Biochemist: The target is a heavy metal transport/detoxification protein from Planctomycetia: MSLLSRRSLLLAAAALTIAGLGSSVEARAESPAITYTTIQVKSMHCDACAKKIARKLYAIPGVVEVRADVPKNIAYVVPQKDKVLSPKQMWEAVEAAGFPVASLTGPTGTFQTKPR

The starting minibinder is: QLFERLYERYFRGSKGRIRRFFRQNPGIFFQFRRVAERTSSPEEMFRRLARRMEEIERAGLSEEEEYRRMHRAVLREIERNWDLLSYSELRPP

Predicted structure:
Amino acid sequence: MSLLSRRSLLLAAAALTIAGLGSSVEARAESPAITYTTIQVKSMHCDACAKKIARKLYAIPGVVEVRADVPKNIAYVVPQKDKVLSPKQMWEAVEAAGFPVASLTGPTGTFQTKPR
Amino acid sequence: QLFERLYERYFRGSKGRIRRFFRQNPGIFFQFRRVAERTSSPEEMFRRLARRMEEIERAGLSEEEEYRRMHRAVLREIERNWDLLSYSELRPP
């Protein structure tokens, strides 16, 4: 979803009005707002790894679903409706499971180092 | 069949707060049901959770704290049975 959204965002950004010679931002079609968090894990290469990570993530109040794409080393965290989960808590949960985090992307931004 | 019977037996009536919790948290409900349908001891799982819900109810907590403890209790039951779940090759939400 995020990769396909990137193509759609590029099409909207193809208006390139943000190369934006003025200080104004033109209205344009918005990509759907993401409500889930994507966590790139450095070494989640088996189902057992994904389960350990999911166990820790589910311990965070407001988490309703954890999904994993093991071949891509990605965990997805779906929050309760209208909840914004702490990036720090999610990052630390994956670390507590024994796995280093490469990056974390959610509605509050993208983090390449542990969020504050 | 067994899940529905246990659900009604243990979560009906005065334990309606857990039923509301599951209605508000369908993803967690789905995971709980999957585990309950696959575990070798589903009635013990329900009994433990019902006992915990009773303790939480007796504690006289704020709605927010009650919710957090219910959330933790349900997830603990799911966690006891993590081996019954698979997360590989899932697609993003």

Structural biologist: All structures and binding outcomes here are computed, not measured.

Biochemist: Does the binder substitution Tyr87Asp tighten or loosen the complex?

Structural biologist: It loosens the modelled complex. The loop residue Tyr87 rests against target Ala50 and Ala68, and with aspartate no reliable pose emerges. A small, charged group probably suits that nonpolar patch poorly.

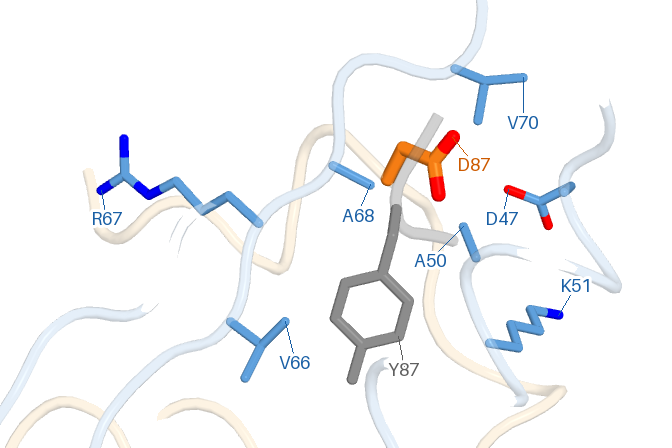
Tyr87Asp near target Ala50 and Ala68, with the old side chain gray, the new one orange and target residues blue. Only one of the repeated predictions is pictured each time, with dashes for its possible hydrogen bonds; the text follows the consensus of the predictions, so the two can differ.

Biochemist: Can I order Asp83Trp without worrying about losing binding?

Structural biologist: No, predicted binding drops. Binder Asp83, in helix 5, only grazes target Lys51, and the variant cannot be placed confidently. So slight a contact doesn't explain the loss.

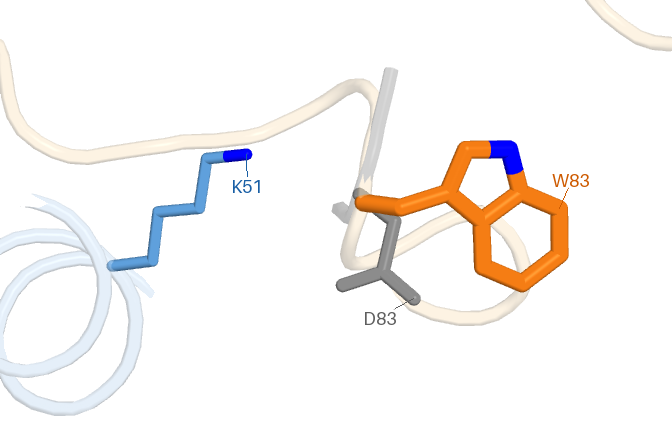
Asp83Trp beside target Lys51.

Biochemist: With Glu89Val, does the binder become less sticky?

Structural biologist: Yes, less sticky in the model, with an uncertain pose. This loop glutamate has no steady target contact, so the cause is unclear.

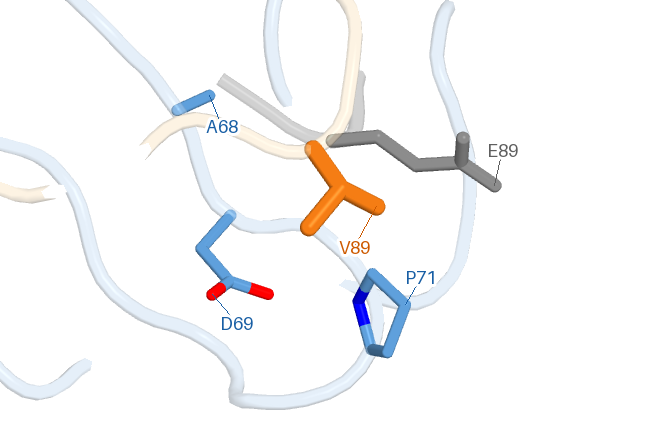
Glu89Val with target Ala68, Asp69 and Pro71.

Biochemist: Does Leu75Ile/Pro93Asn compromise recognition of the target?

Structural biologist: No, predicted recognition improves greatly, and this becomes the baseline. In helix 5, isoleucine meets target Tyr58 as leucine does, while the binder's last residue still only brushes target Arg67. Elsewhere, binder Trp82 gains contact with target Ala54, and binder Tyr87 with target Val70, including a hydrogen bond to its backbone. The binder may seat better, but neither substitution can take sole credit.

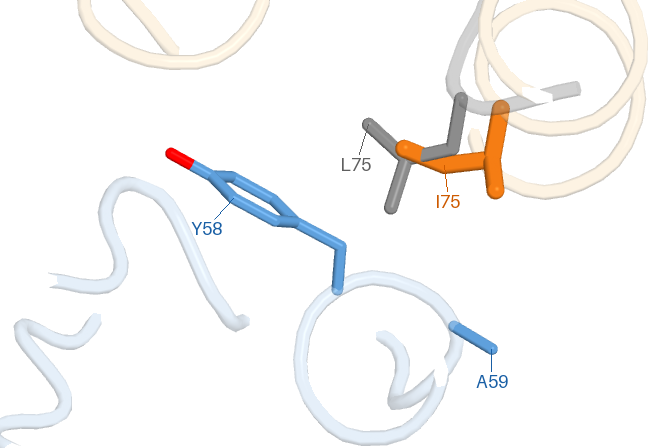
Leu75Ile beside target Tyr58 and Ala59.

Biochemist: Tell me if Tyr67Phe compromises binding.

Structural biologist: Yes, predicted binding suffers badly. The ring, in helix 5, still lies against target Gly62 and Gln80, but loses its hydrogen bond to the Gly62 backbone. The hydroxyl seems important, and a new salt bridge from binder Glu64 to target Lys83 doesn't compensate.

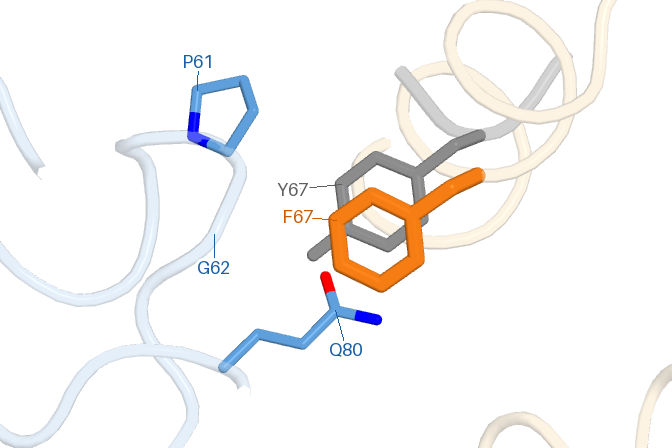
Tyr67Phe with target Pro61, Gly62 and Gln80.

Biochemist: Is the complex tighter or looser with Glu89Gln?

Structural biologist: Much looser in the model, with no dependable pose. Binder Glu89 only skims target Arg67 in the baseline. Glutamine keeps the size but removes the charge, so longer-range attraction may matter.

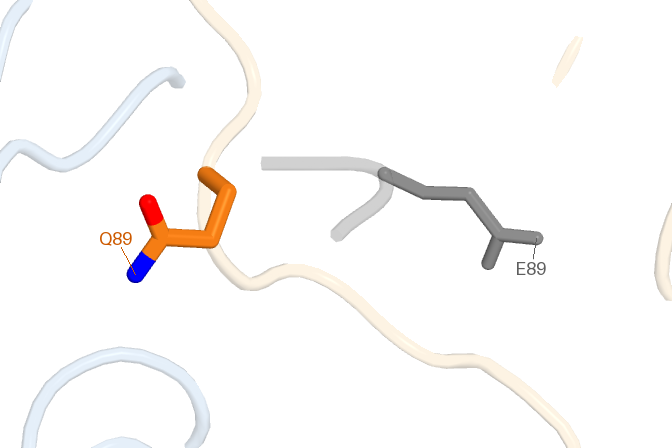
Glu89Gln, with no target residue close enough to draw.

Biochemist: Can I order Tyr87Arg and expect to keep binding?

Structural biologist: No, expect a steep drop. Binder Tyr87 now touches target Asp47, Ala50, Ala68 and Val70, hydrogen bonding to the backbones of the last two. Arginine yields no convincing pose, plausibly because a flexible, charged chain cannot replace that ring and hydroxyl.

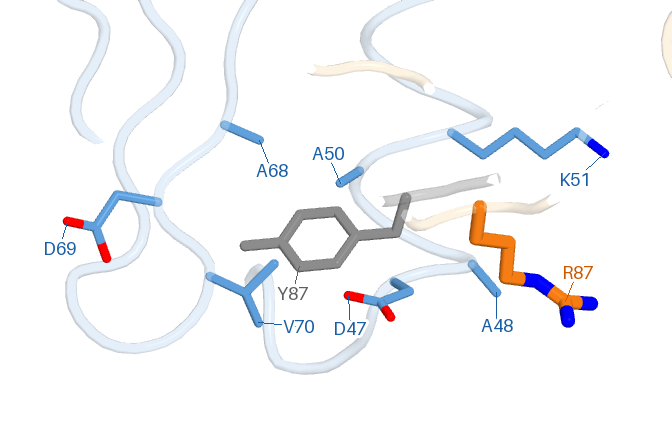
Tyr87Arg among target Asp47, Ala50, Ala68 and Val70.

Biochemist: Does Tyr67Ser make the binder less sticky?

Structural biologist: Yes, far less by prediction, and its placement becomes uncertain. Serine has a hydroxyl, but is probably too short to reach the target's Gly62 backbone or cover its Gln80 as tyrosine does.

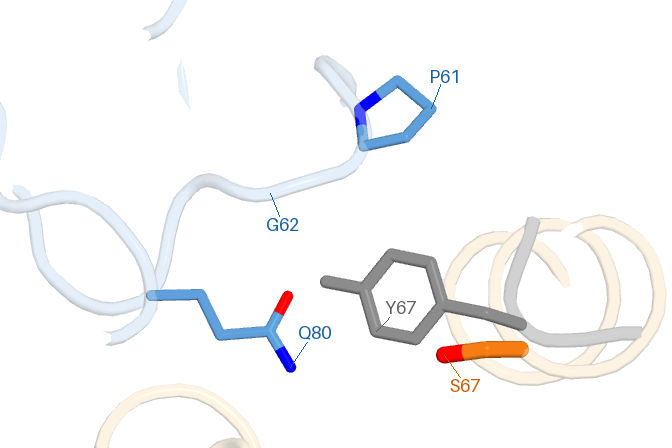
Tyr67Ser with target Pro61, Gly62 and Gln80.

Biochemist: Does Phe30Arg compromise recognition?

Structural biologist: No, modelled recognition improves, making this the baseline. The phenylalanine, in helix 3, has no consistent target partner, whereas arginine forms a salt bridge with target Glu65. That attraction apparently outweighs repulsion from nearby target Arg67.

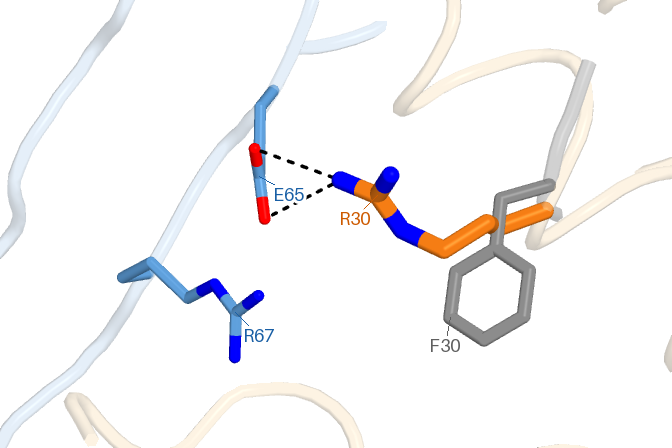
Phe30Arg beside target Glu65 and Arg67.

Biochemist: Tell me whether Asn25Val/Ile75Gln hurts binding.

Structural biologist: It does, severely, in the prediction, leaving no trustworthy pose. The binder's loop residue Asn25 normally contacts target Val64, and its Ile75 meets target Tyr58. Polar glutamine may suit that aromatic surface poorly, but either substitution could be responsible.

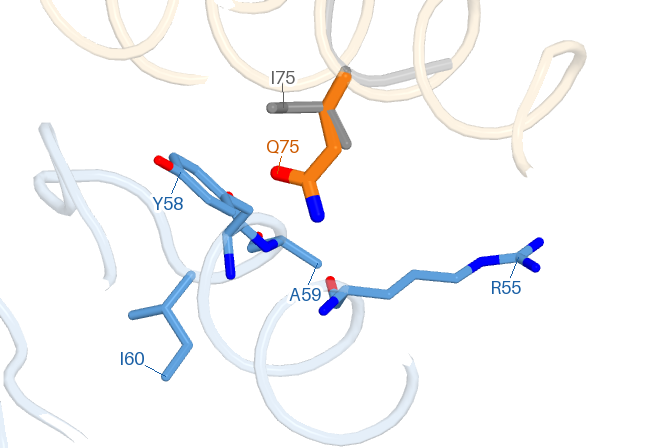
Ile75Gln near target Tyr58 and Ala59.

Biochemist: Does Arg30His/Trp82Thr tighten or loosen the complex?

Structural biologist: It greatly loosens the computed complex, and the pose is unresolved. Binder Trp82 spans target Lys51, Ala54, Arg55 and Tyr58, and hydrogen bonds with Lys51. Threonine is probably too small for that surface, while mostly neutral histidine is unlikely to keep the salt bridge to target Glu65. Their effects can't be separated.

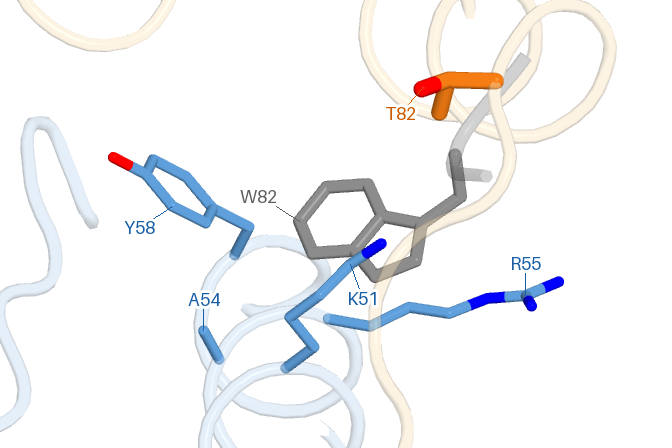
Trp82Thr with target Lys51, Ala54, Arg55 and Tyr58.

Biochemist: Could I order Arg30Tyr/Tyr87Leu without sacrificing binding?

Structural biologist: No, predicted binding falls sharply. The salt bridge to target Glu65 disappears, and binder Leu87 touches only target Asp47 and Lys51, without tyrosine's hydrogen bonds. Binder Pro92 also leaves target Tyr76. Both substitutions may contribute.

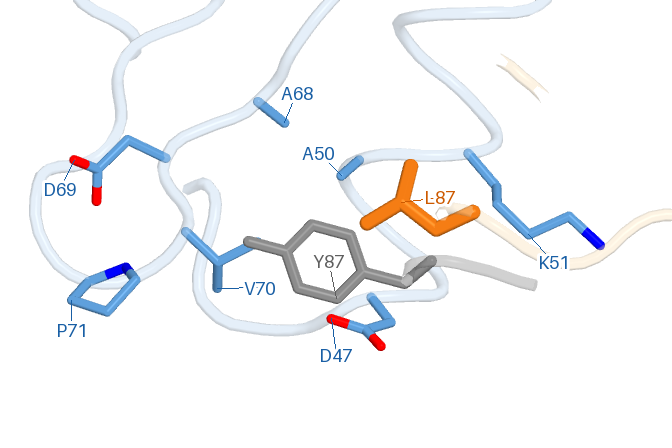
Tyr87Leu among target Asp47, Lys51, Ala68 and Val70.

Biochemist: Is the Asn25Tyr variant less sticky?

Structural biologist: Yes, much less in the model. Tyrosine keeps the contact with target Val64 and adds packing and a hydrogen bond with target Gln80. However, binder His71 loses its hydrogen bond to the target's Ile60 backbone, so the added bulk may disturb the neighbouring fit.

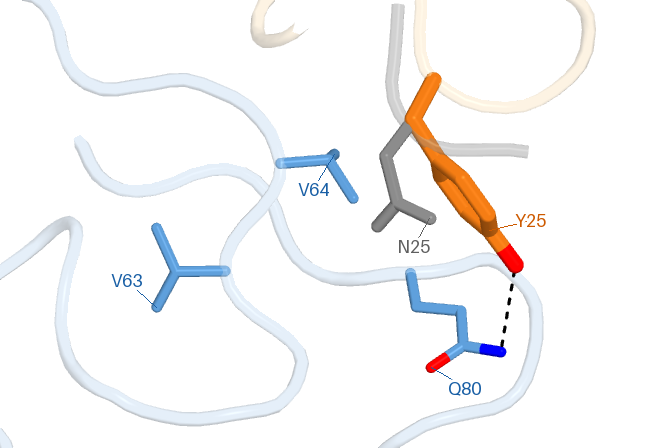
Asn25Tyr near target Val64 and Gln80.

Biochemist: Does Ile75Val/Glu79Arg compromise recognition?

Structural biologist: Yes, predicted recognition is badly compromised, with no clear pose. Valine offers target Tyr58 less surface than isoleucine, and arginine puts a positive charge where glutamate lies against target Arg55. Poorer packing, repulsion or both could explain it.

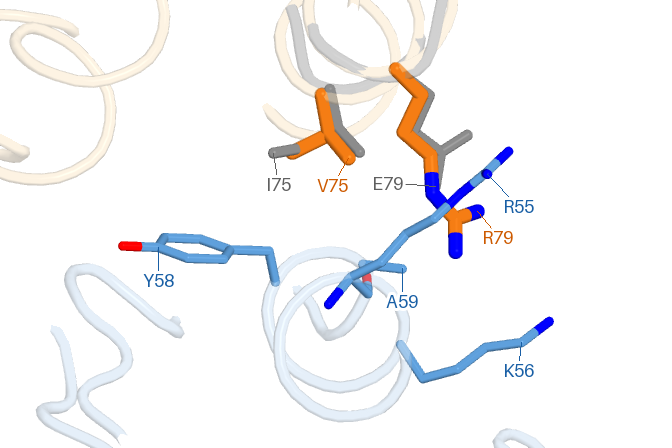
Ile75Val/Glu79Arg with target Arg55 and Tyr58.

Biochemist: Tell me if Leu90Pro weakens binding.

Structural biologist: Yes, modelled binding is far weaker. Binder Leu90, in the final loop, nestles against target Lys51 and Ala54 and shares a backbone hydrogen bond with target Ala68. Proline, which lacks a backbone NH, trades these for a hydrogen bond to target Arg67. Binder Tyr87 and His71 also lose hydrogen bonds, suggesting that the disruption spreads.

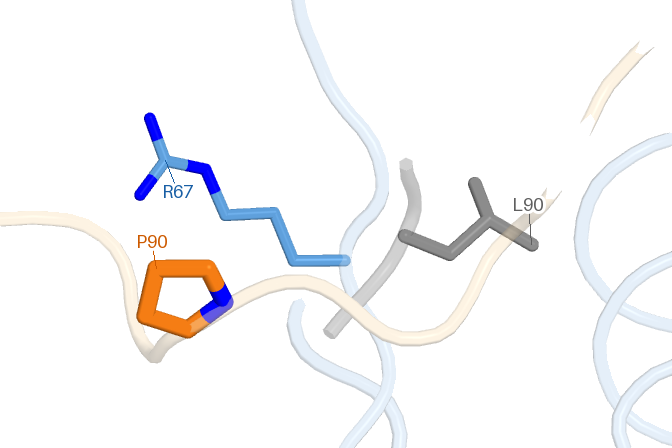
Leu90Pro beside target Arg67.

Biochemist: Is the complex tighter or looser with Glu89Leu/Arg91Pro?

Structural biologist: Far looser by prediction, with no credible placement. In the baseline, the backbone of binder Arg91 hydrogen bonds to target Arg67. Proline may distort that stretch, but the lost negative charge at binder position 89 could be enough, given the other variants there.

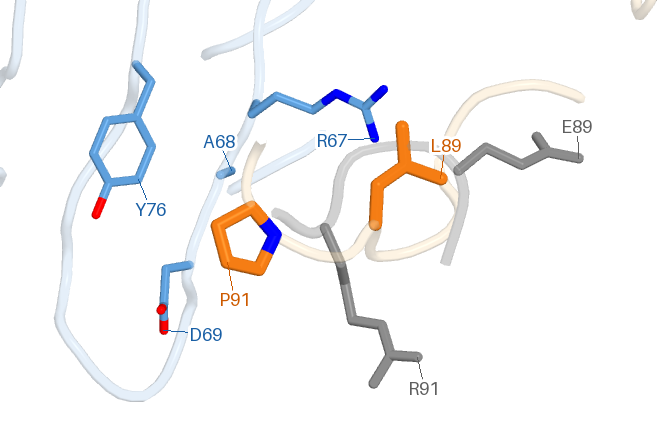
Glu89Leu/Arg91Pro near target Arg67, Ala68 and Asp69.

Biochemist: Can I order Gln31Leu without risking binding?

Structural biologist: Yes, binding is predicted to improve, and this becomes the baseline. The glutamine, in helix 3, hardly reaches target Tyr58, while leucine settles against it. That hydrophobic contact seems to outweigh lost packing between binder Ile28, Trp82 and Pro92 and target Val64, Tyr58 and Tyr76, respectively.

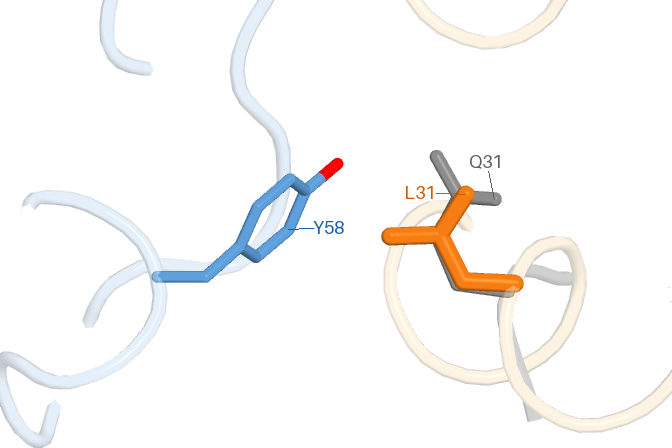
Gln31Leu beside target Tyr58.

Biochemist: With Glu79Gln, does the binder become less sticky?

Structural biologist: No, it is about equally sticky in the model, so the baseline keeps glutamate. Glutamine still lies against target Arg55, exchanging the salt bridge for a hydrogen bond to its backbone, and binder Ile75 gains contact with target Ala59. These changes may cancel out.

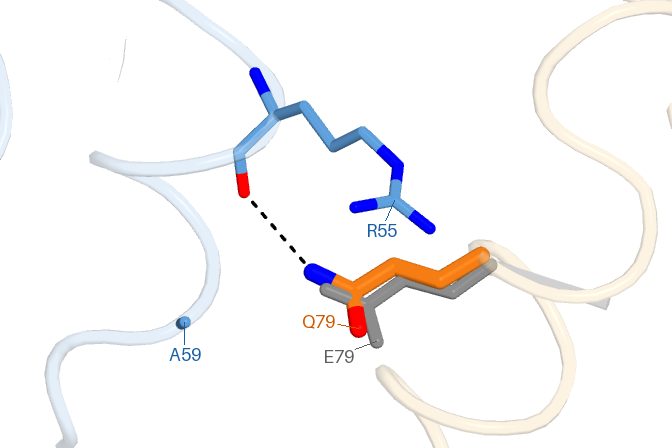
Glu79Gln with target Arg55 and Ala59.

Biochemist: Does Asn25Met compromise recognition?

Structural biologist: Yes, predicted recognition is much poorer. Asparagine now only brushes target Val63 and Val64, whereas methionine presses against target Val64 and Gln80. The pose shifts, binder Tyr67 loses its packing on target Gly62 and Gln80, and binder Trp82 loses its backbone hydrogen bond to target Lys51. As with tyrosine, extra bulk here seems to cost contacts elsewhere.

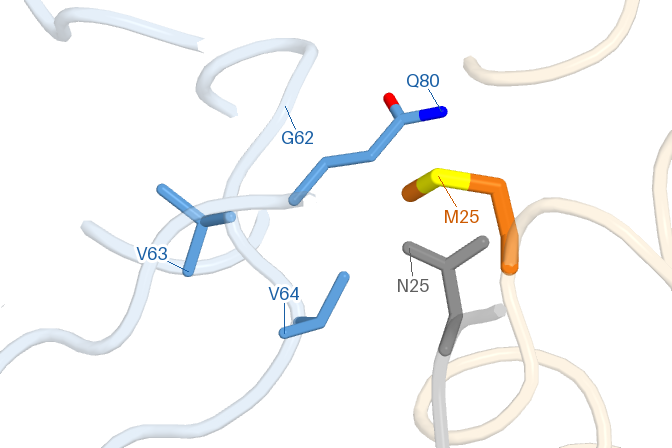
Asn25Met near target Gly62, Val64 and Gln80.

Biochemist: Which design ranks best overall?

Structural biologist: The one carrying Phe30Arg/Gln31Leu/Leu75Ile/Pro93Asn, which has a confidently modelled interface and is predicted to bind far better than the start: QLFERLYERYFRGSKGRIRRFFRQNPGIFRLFRRVAERTSSPEEMFRRLARRMEEIERAGLSEEEEYRRMHRAVIREIERNWDLLSYSELRPN

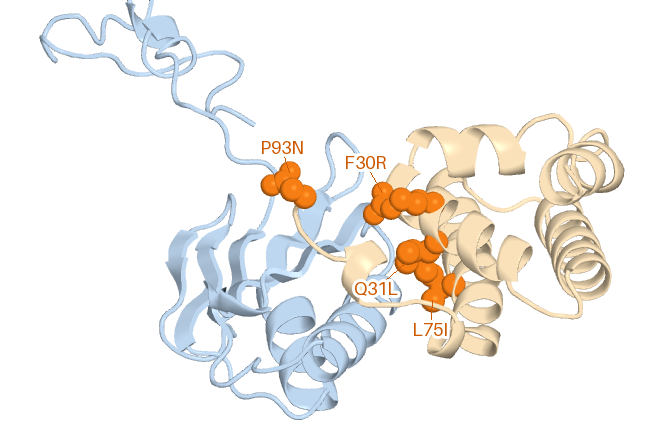
The final complex, with the target pale blue, the binder pale orange and side chains that differ from the start as orange spheres.

Biochemist: What does this target want from a binder?

Structural biologist: The predictions favor hydrophobic side chains around target Tyr58, supplied by binder Ile28, Leu31 and Ile75, and a positive charge at binder position 30, facing target Glu65. They favor tyrosine at binder positions 67 and 87, where it can combine ring packing with hydrogen bonding. Binder Trp82 covers the target helix around Ala54, and binder His71 bonds to the backbone of target Tyr58 and Ile60. Opposite target Arg55, either glutamate or glutamine serves at binder position 79.

Backbone pairing also carries the modelled interface, joining binder Gly27 and Ile28 to target Val64, and binder Leu90 to target Ala68. In the binder, the predictions argue against proline at 90, bulky residues at 25, tryptophan at 83 and removing the charge of Glu89, even though those last two positions make little direct contact.